Researcher: The target is a bacterial protein with a MarR-type helix-turn-helix domain, and its sequence is: MFFLRELPTRMMIDRYVSASGVGDTDTVAQALSMMREASQLGRILDAYFSNYNLSQLKFHILIVIDREPNTDSLRQSEINQRLDVSKPVLHRTVASLLDEGFLVRNDDTQDSRAHRLALTDAGKTMLAAILPGYFETISDYMEKKP

The starting design is an 80-residue minibinder: SLEAAKEGIERMVSKAEELLEAVEKQGGNKNLMPAFNPAFKFIQKKYKKWQAKYGDEFKPLLDKLEELMNKINKLLKELQ

A model of the two together, with the target as the first chain:
Amino acid sequence: MFFLRELPTRMMIDRYVSASGVGDTDTVAQALSMMREASQLGRILDAYFSNYNLSQLKFHILIVIDREPNTDSLRQSEINQRLDVSKPVLHRTVASLLDEGFLVRNDDTQDSRAHRLALTDAGKTMLAAILPGYFETISDYMEKKP
Amino acid sequence: SLEAAKEGIERMVSKAEELLEAVEKQGGNKNLMPAFNPAFKFIQKKYKKWQAKYGDEFKPLLDKLEELMNKINKLLKELQ
């Protein structure tokens, strides 16, 4: 998360880079700018998903299952392979989606310990409802970005 | 461009048809209700913008969209 409201000037960055004897002013400035923009867009998207009582992680779980070309379900381990989150965080979030009725767990008759997860009709409807505004939110941010 | 606007309106008609169907089939689902109102408001926002700018040029499409919006609004009021 990036906490600076204003980016340091090139002169401010250059002063610290010169004093430390390490780094490149343009590279540091670019990295700080990238981090600030990512944090700003992240907060905007968090606000967007909160209107639907969702989170970005909940959205990402729904989309990684939905986008599978040849199946309608994934094991939780397969979902975790597609997401940059810890196993405990994924587990709690999947449990929440199950409780909310957006996912359903199907038993794998050949492995009772490997439960496949699929979107319910409600999960598909939720995903379809949020996608247009999600893309517009991203597009609006990118058009107004300095 | 007029081509982009027409395609956008056509896509929104399709999205309104999908929303109407979802409200008809799943309107009693309390966990899904938070999605219906913002999705409808998004459609209303796009309609107002296009009607103001292209109301005469794309009247049949915008009339269709308005008809769908009226149906959705009625169902959402009934589900309150």

How does it sit?

Modeller: All structures and outcomes here are computed predictions, with no binding measurements behind them. The binder's second helix supplies most of the interface. Its Leu32, Pro34, Ala35 and Pro38 cover a patch including the target's Tyr52 and Met126, while Asn31 hydrogen-bonds to the backbone of target Glu100. Further along, binder Phe42 lies against the target's Pro132, Gly133 and Glu136, and Lys45 and Lys46 form salt bridges with that glutamate. The binder's first helix contributes Lys15 and Gln26.

Researcher: What does methionine in place of Leu32 do?

Modeller: It makes the design less likely to bind, by the model. Leucine nestles against the target's Ala122, Thr125 and Met126, whereas the variant has no reliable placement. Methionine is also hydrophobic, so leucine's compact, branched shape may be what matters.

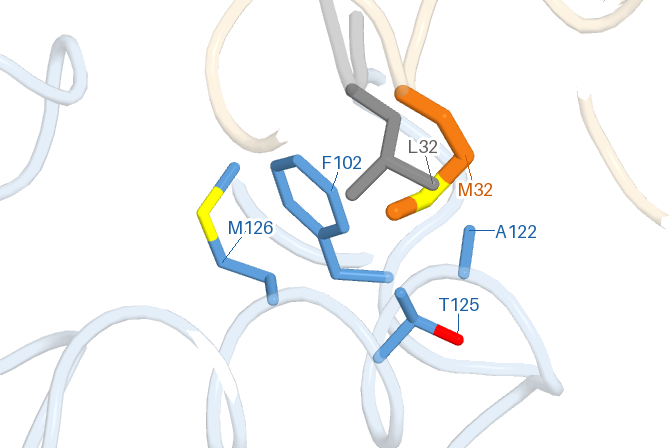
Methionine in place of Leu32 near target Ala122, Thr125 and Met126, with the old side chain gray, the new one orange and target residues blue. In every panel, a dashed line is a polar contact in that particular model; some don't hold up in repeat predictions, and the text doesn't count them.

Researcher: And tyrosine in place of Phe42?

Modeller: The model rates binding less likely. Phenylalanine covers the target's Pro132, Gly133 and Glu136. Tyrosine adds only a hydroxyl, yet the complex becomes uncertain, leaving no contacts to explain why.

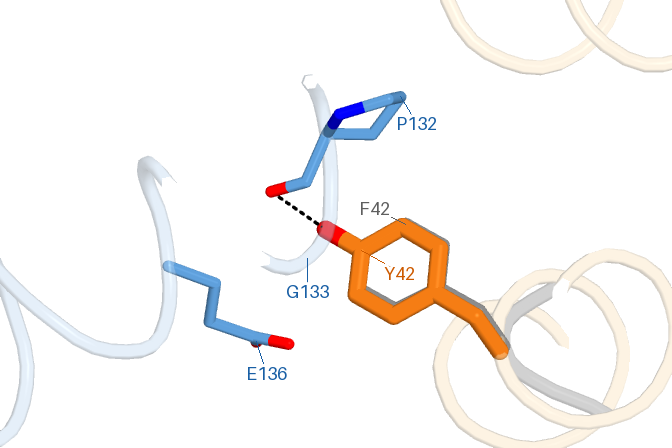
Tyrosine in place of Phe42, beside target Pro132, Gly133 and Glu136.

Researcher: What about methionine in place of Ala35?

Modeller: Predicted binding becomes less likely. Alanine's methyl sits against the target's Tyr52 and Met126, and with methionine the model cannot settle on an arrangement. The helix probably lies too close here for a longer side chain.

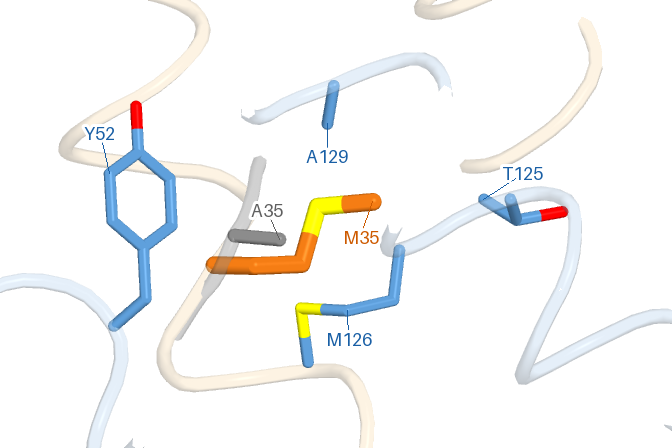
Methionine in place of Ala35, near target Tyr52 and Met126.

Researcher: On the first helix, how does valine in place of Gln26 fare?

Modeller: It is less likely to bind, by the model. Glutamine touches the target's Asp121 and hydrogen-bonds to Thr125 and the backbone of Ala122. Valine's side chain cannot make such bonds, which may be why no dependable complex emerges.

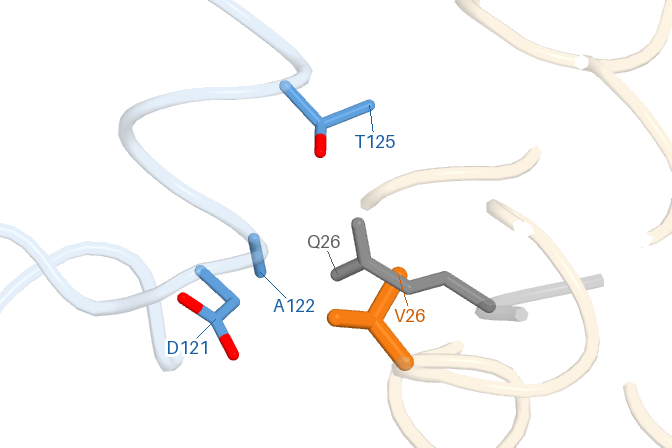
Valine in place of Gln26, near target Asp121, Ala122 and Thr125.

Researcher: And isoleucine in place of Gln26?

Modeller: Again the model finds binding less likely, and the placement is uncertain. An extra carbon apparently cannot replace the amide's hydrogen bonds. The starting design remains the parent sequence, on which each change is made.

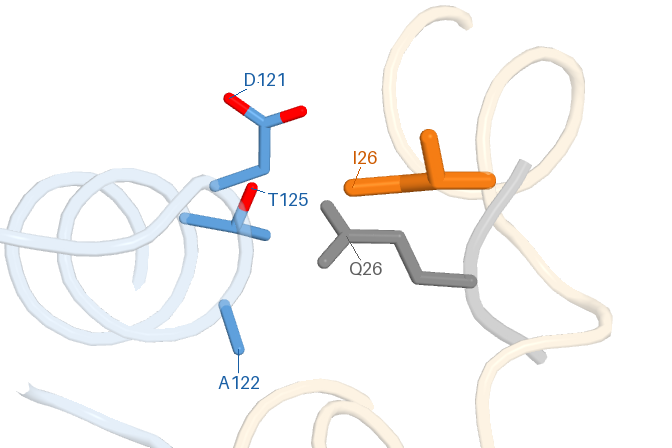
Isoleucine in place of Gln26, near target Asp121, Ala122 and Thr125.

Researcher: What happens with isoleucine in place of Pro38?

Modeller: The design is more likely to bind, by the model. Proline touches only the target's Tyr52, while isoleucine also reaches Tyr48 and Ile130. It plausibly fills this hydrophobic patch better, and it restores a backbone NH to the second helix. Binder Asn31 and Leu32 gain contact with target Phe102, though Pro34 loses target Asn53 and Ala35 loses Tyr52. Ile38 joins the parent sequence.

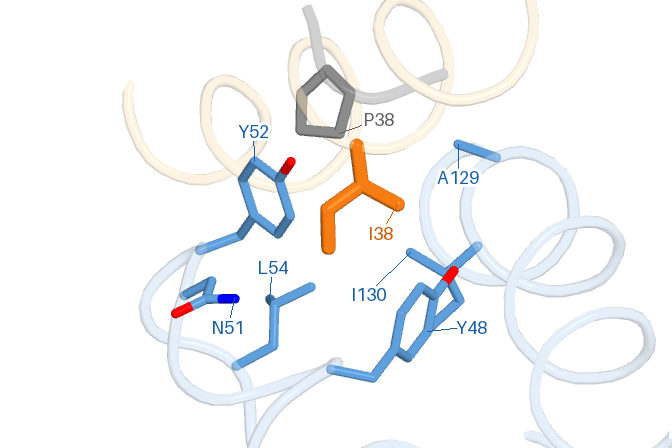
Isoleucine in place of Pro38, among target Tyr48, Tyr52 and Ile130.

Researcher: How about phenylalanine in place of Lys15?

Modeller: The predicted likelihood of binding rises. In the current parent sequence, this first-helix lysine has no consistent contact. Phenylalanine rests on the target's Ala129 and Pro132, a nonpolar surface that probably suits a ring better than a flexible, charged chain. Phe15 is carried forward.

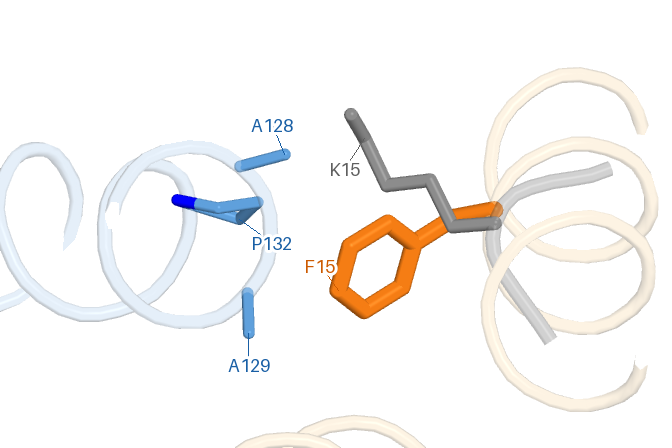
Phenylalanine in place of Lys15, beside target Ala129 and Pro132.

Researcher: Then tyrosine in place of Phe15?

Modeller: Binding is about equally likely, by the model. The ring keeps its contacts with the target's Ala129 and Pro132, and tyrosine adds a hydrogen bond to the Ala129 backbone. That bond may only repay the cost of taking the hydroxyl out of water. Phe15 stays.

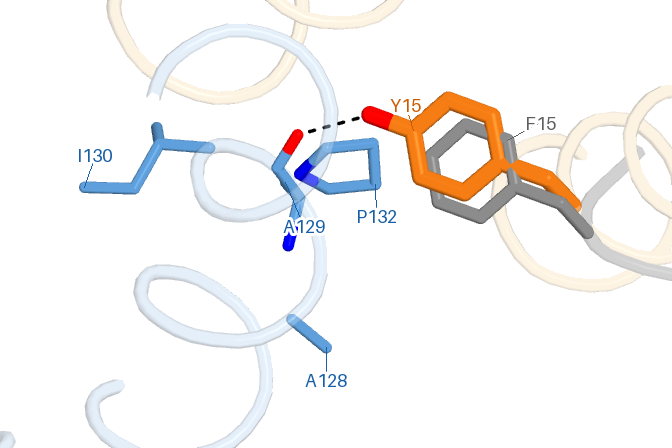
Tyrosine in place of Phe15, beside target Ala129 and Pro132.

Researcher: What does arginine in place of Ala35 give?

Modeller: A design far less likely to bind, by the model. Alanine lies close to the target's Met126 and, in this prediction, Tyr52. The variant has no trustworthy placement, and I infer that arginine brings both bulk and charge into a tight, nonpolar spot.

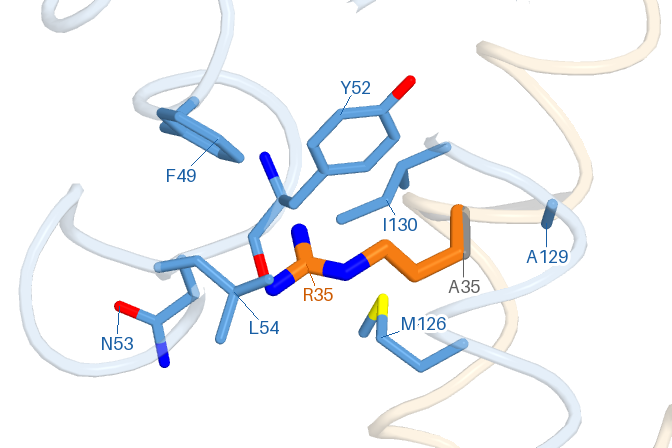
Arginine in place of Ala35, laid onto the parent sequence's pose near target Tyr52 and Met126.

Researcher: And arginine in place of Leu32?

Modeller: The model puts the chance of binding much lower. Leucine now sits among the target's Phe102, Ala122, Thr125 and Met126, and with arginine the docking is uncertain. This largely hydrophobic pocket seems to suit neither a longer chain nor a charge.

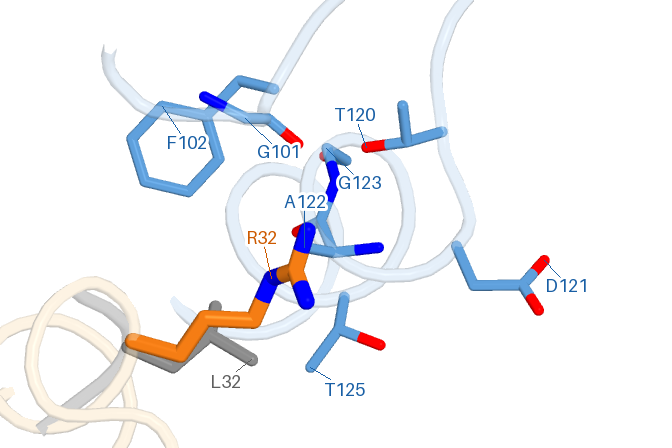
Arginine in place of Leu32, laid onto the parent sequence's pose near target Phe102, Ala122 and Thr125.

Researcher: How does leucine in place of Ala35 compare?

Modeller: It is far less likely to bind, by the model. Alanine's fit against the target's Tyr52 and Met126 gives way to an unresolved complex. Since methionine, arginine and leucine all fare poorly here, size looks like the shared problem.

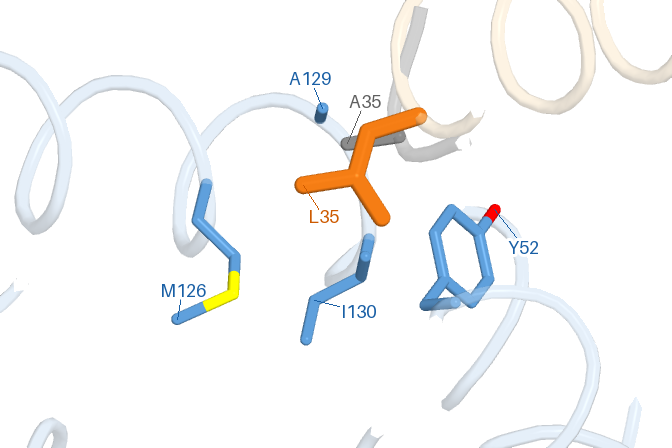
Leucine in place of Ala35, near target Tyr52 and Met126.

Researcher: What about arginine in place of Phe36?

Modeller: Predicted binding becomes much less likely. This second-helix phenylalanine touches only the target's Thr125, yet the variant cannot be placed with confidence. So modest a contact hardly explains the drop; the ring may also support the binder's own fold.

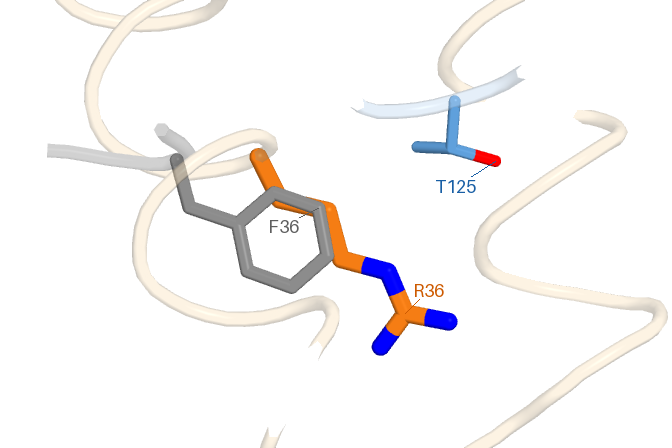
Arginine in place of Phe36, near target Thr125.

Researcher: And leucine in place of Lys46?

Modeller: By the model, that is less likely to bind. Lysine forms a salt bridge with the target's Glu136, which leucine only grazes. Losing the charge pair is the probable cost.

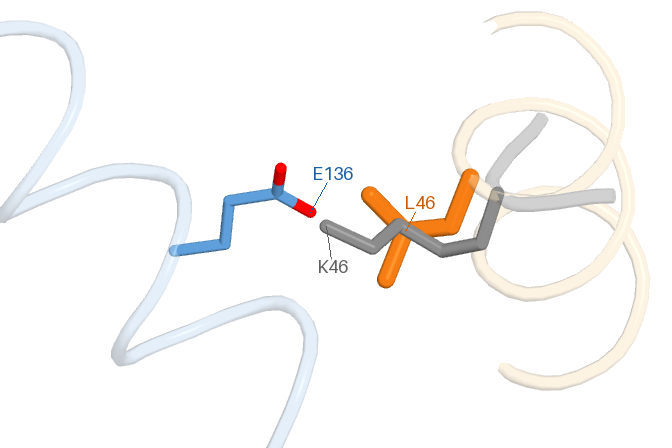
Leucine in place of Lys46, near target Glu136.

Researcher: What comes of glutamine in place of Phe15?

Modeller: The modelled chance of binding falls sharply. Phenylalanine covers the target's Ala129 and Pro132, while glutamine just brushes Pro132. Together with lysine and tyrosine, this suggests that the broad ring earns the benefit.

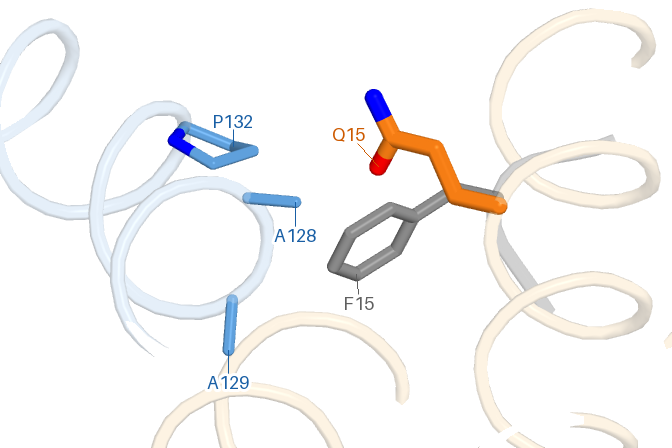
Glutamine in place of Phe15, near target Ala129 and Pro132.

Researcher: The next step puts alanine in place of Lys41. What happens?

Modeller: Binding is more likely, by the model. This second-helix lysine has no lasting contact, but alanine meets the target's Tyr52, while binder Pro34 loses touch with that ring. A small, helix-favoring residue may let the binder settle closer there. The parent sequence now carries Ala41 alongside Phe15 and Ile38.

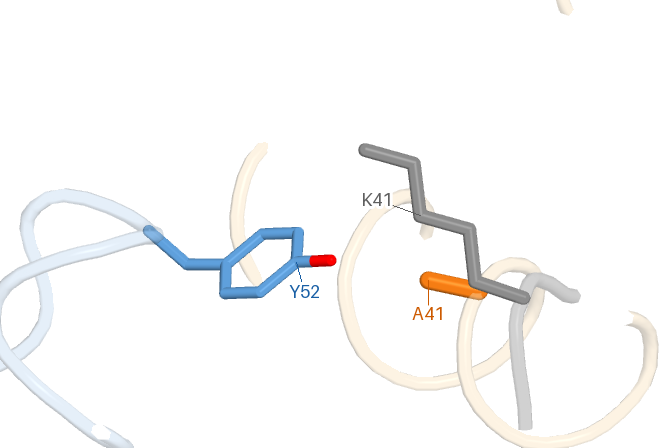
Alanine in place of Lys41, beside target Tyr52.

Researcher: How about histidine in place of Lys46?

Modeller: The model judges it less likely to bind. Lysine both lies along the target's Glu136 and pairs with its charge. Histidine, shorter and mostly neutral, offers a hydrogen bond, apparently a poorer substitute. Binder Ala41 also loses target Tyr52.

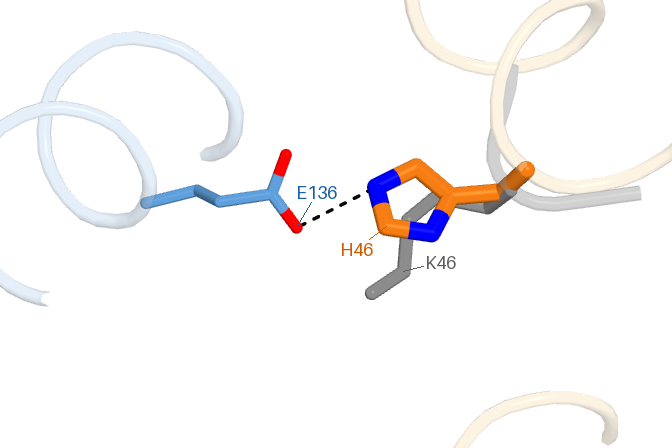
Histidine in place of Lys46, near target Glu136.

Researcher: And tyrosine in place of Ile38?

Modeller: That change is far less likely to bind, by the model. In this parent sequence, isoleucine fits against the target's Tyr48, Tyr52 and Leu54. Tyrosine keeps Tyr52 but trades the others for Asn51, as though too large for the hollow. Binder Pro34 shifts from target Leu54 to Tyr52, and Phe36 gains Thr125, while Asn31 stops pressing against target Glu100 and Asn37 loses Tyr52.

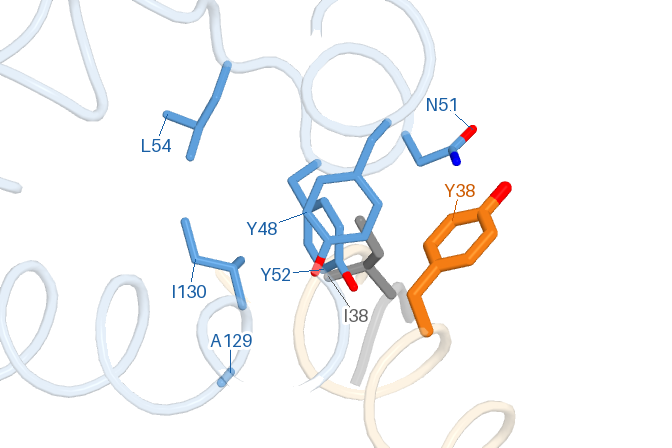
Tyrosine in place of Ile38, near target Tyr48, Asn51, Tyr52 and Leu54.

Researcher: What does tyrosine in place of Phe42 do in this parent sequence?

Modeller: The predicted likelihood of binding is essentially unchanged. The ring still covers the target's Pro132, Gly133 and Glu136 and adds a hydrogen bond to Glu136, but binder Lys45 loses its salt bridge there. These may cancel. The same change hurt the starting design, so the improved interface perhaps tolerates it better. Phe42 stays.

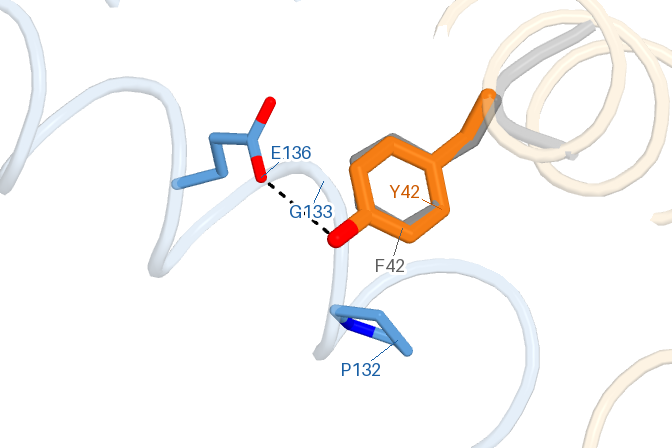
Tyrosine in place of Phe42, beside target Pro132, Gly133 and Glu136.

Researcher: And arginine in place of Lys46?

Modeller: It comes out less likely to bind, by the model. Arginine keeps the salt bridge to the target's Glu136 but lacks lysine's close packing against it, while binder Ile38 gains target Ile130. Charge alone seems insufficient, though the contacts explain this only partly.

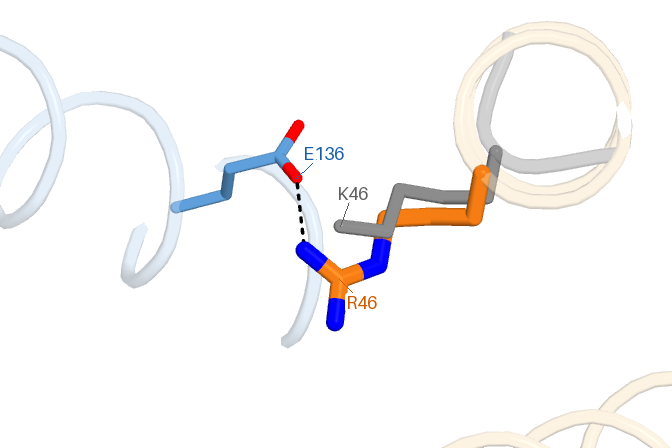
Arginine in place of Lys46, near target Glu136.

Researcher: Which design comes out best overall?

Modeller: The one with Phe15, Ile38 and Ala41. By the model, it is far more likely to bind than the starting design, and its interface is confidently predicted. Its sequence is: SLEAAKEGIERMVSFAEELLEAVEKQGGNKNLMPAFNIAFAFIQKKYKKWQAKYGDEFKPLLDKLEELMNKINKLLKELQ

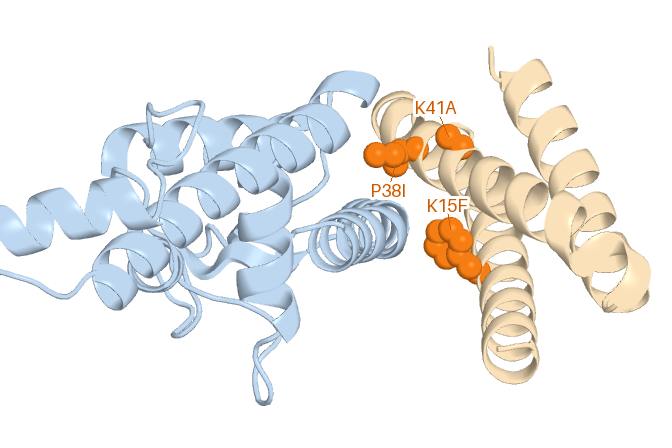
The whole final complex, with the target pale blue, the binder pale orange and side chains that differ from the start as orange spheres.

Researcher: So what does this target want from a binder?

Modeller: The predictions favor hydrophobic side chains sized to each site. That means leucine at binder position 32 for the pocket by target Phe102 and Met126, and isoleucine at 38 against Tyr48, Tyr52 and Leu54. They favor alanine at 35 and 41, facing target Met126 and Tyr52 respectively. Aromatic rings suit 15 and 42, around target Pro132, with no gain from tyrosine's hydroxyl, and Phe36 is worth keeping.

Among polar contacts, they favor Gln26 hydrogen-bonding to target Thr125, and lysine at 46 pairing with Glu136. Binder Asn31 and Lys45 also make polar contacts, but no step tests them. The predictions argue against bulk at 35, tyrosine at 38, methionine at 32, arginine at 32 or 36, lysine or glutamine at 15, and replacing the polar partners at 26 and 46 with hydrophobic residues.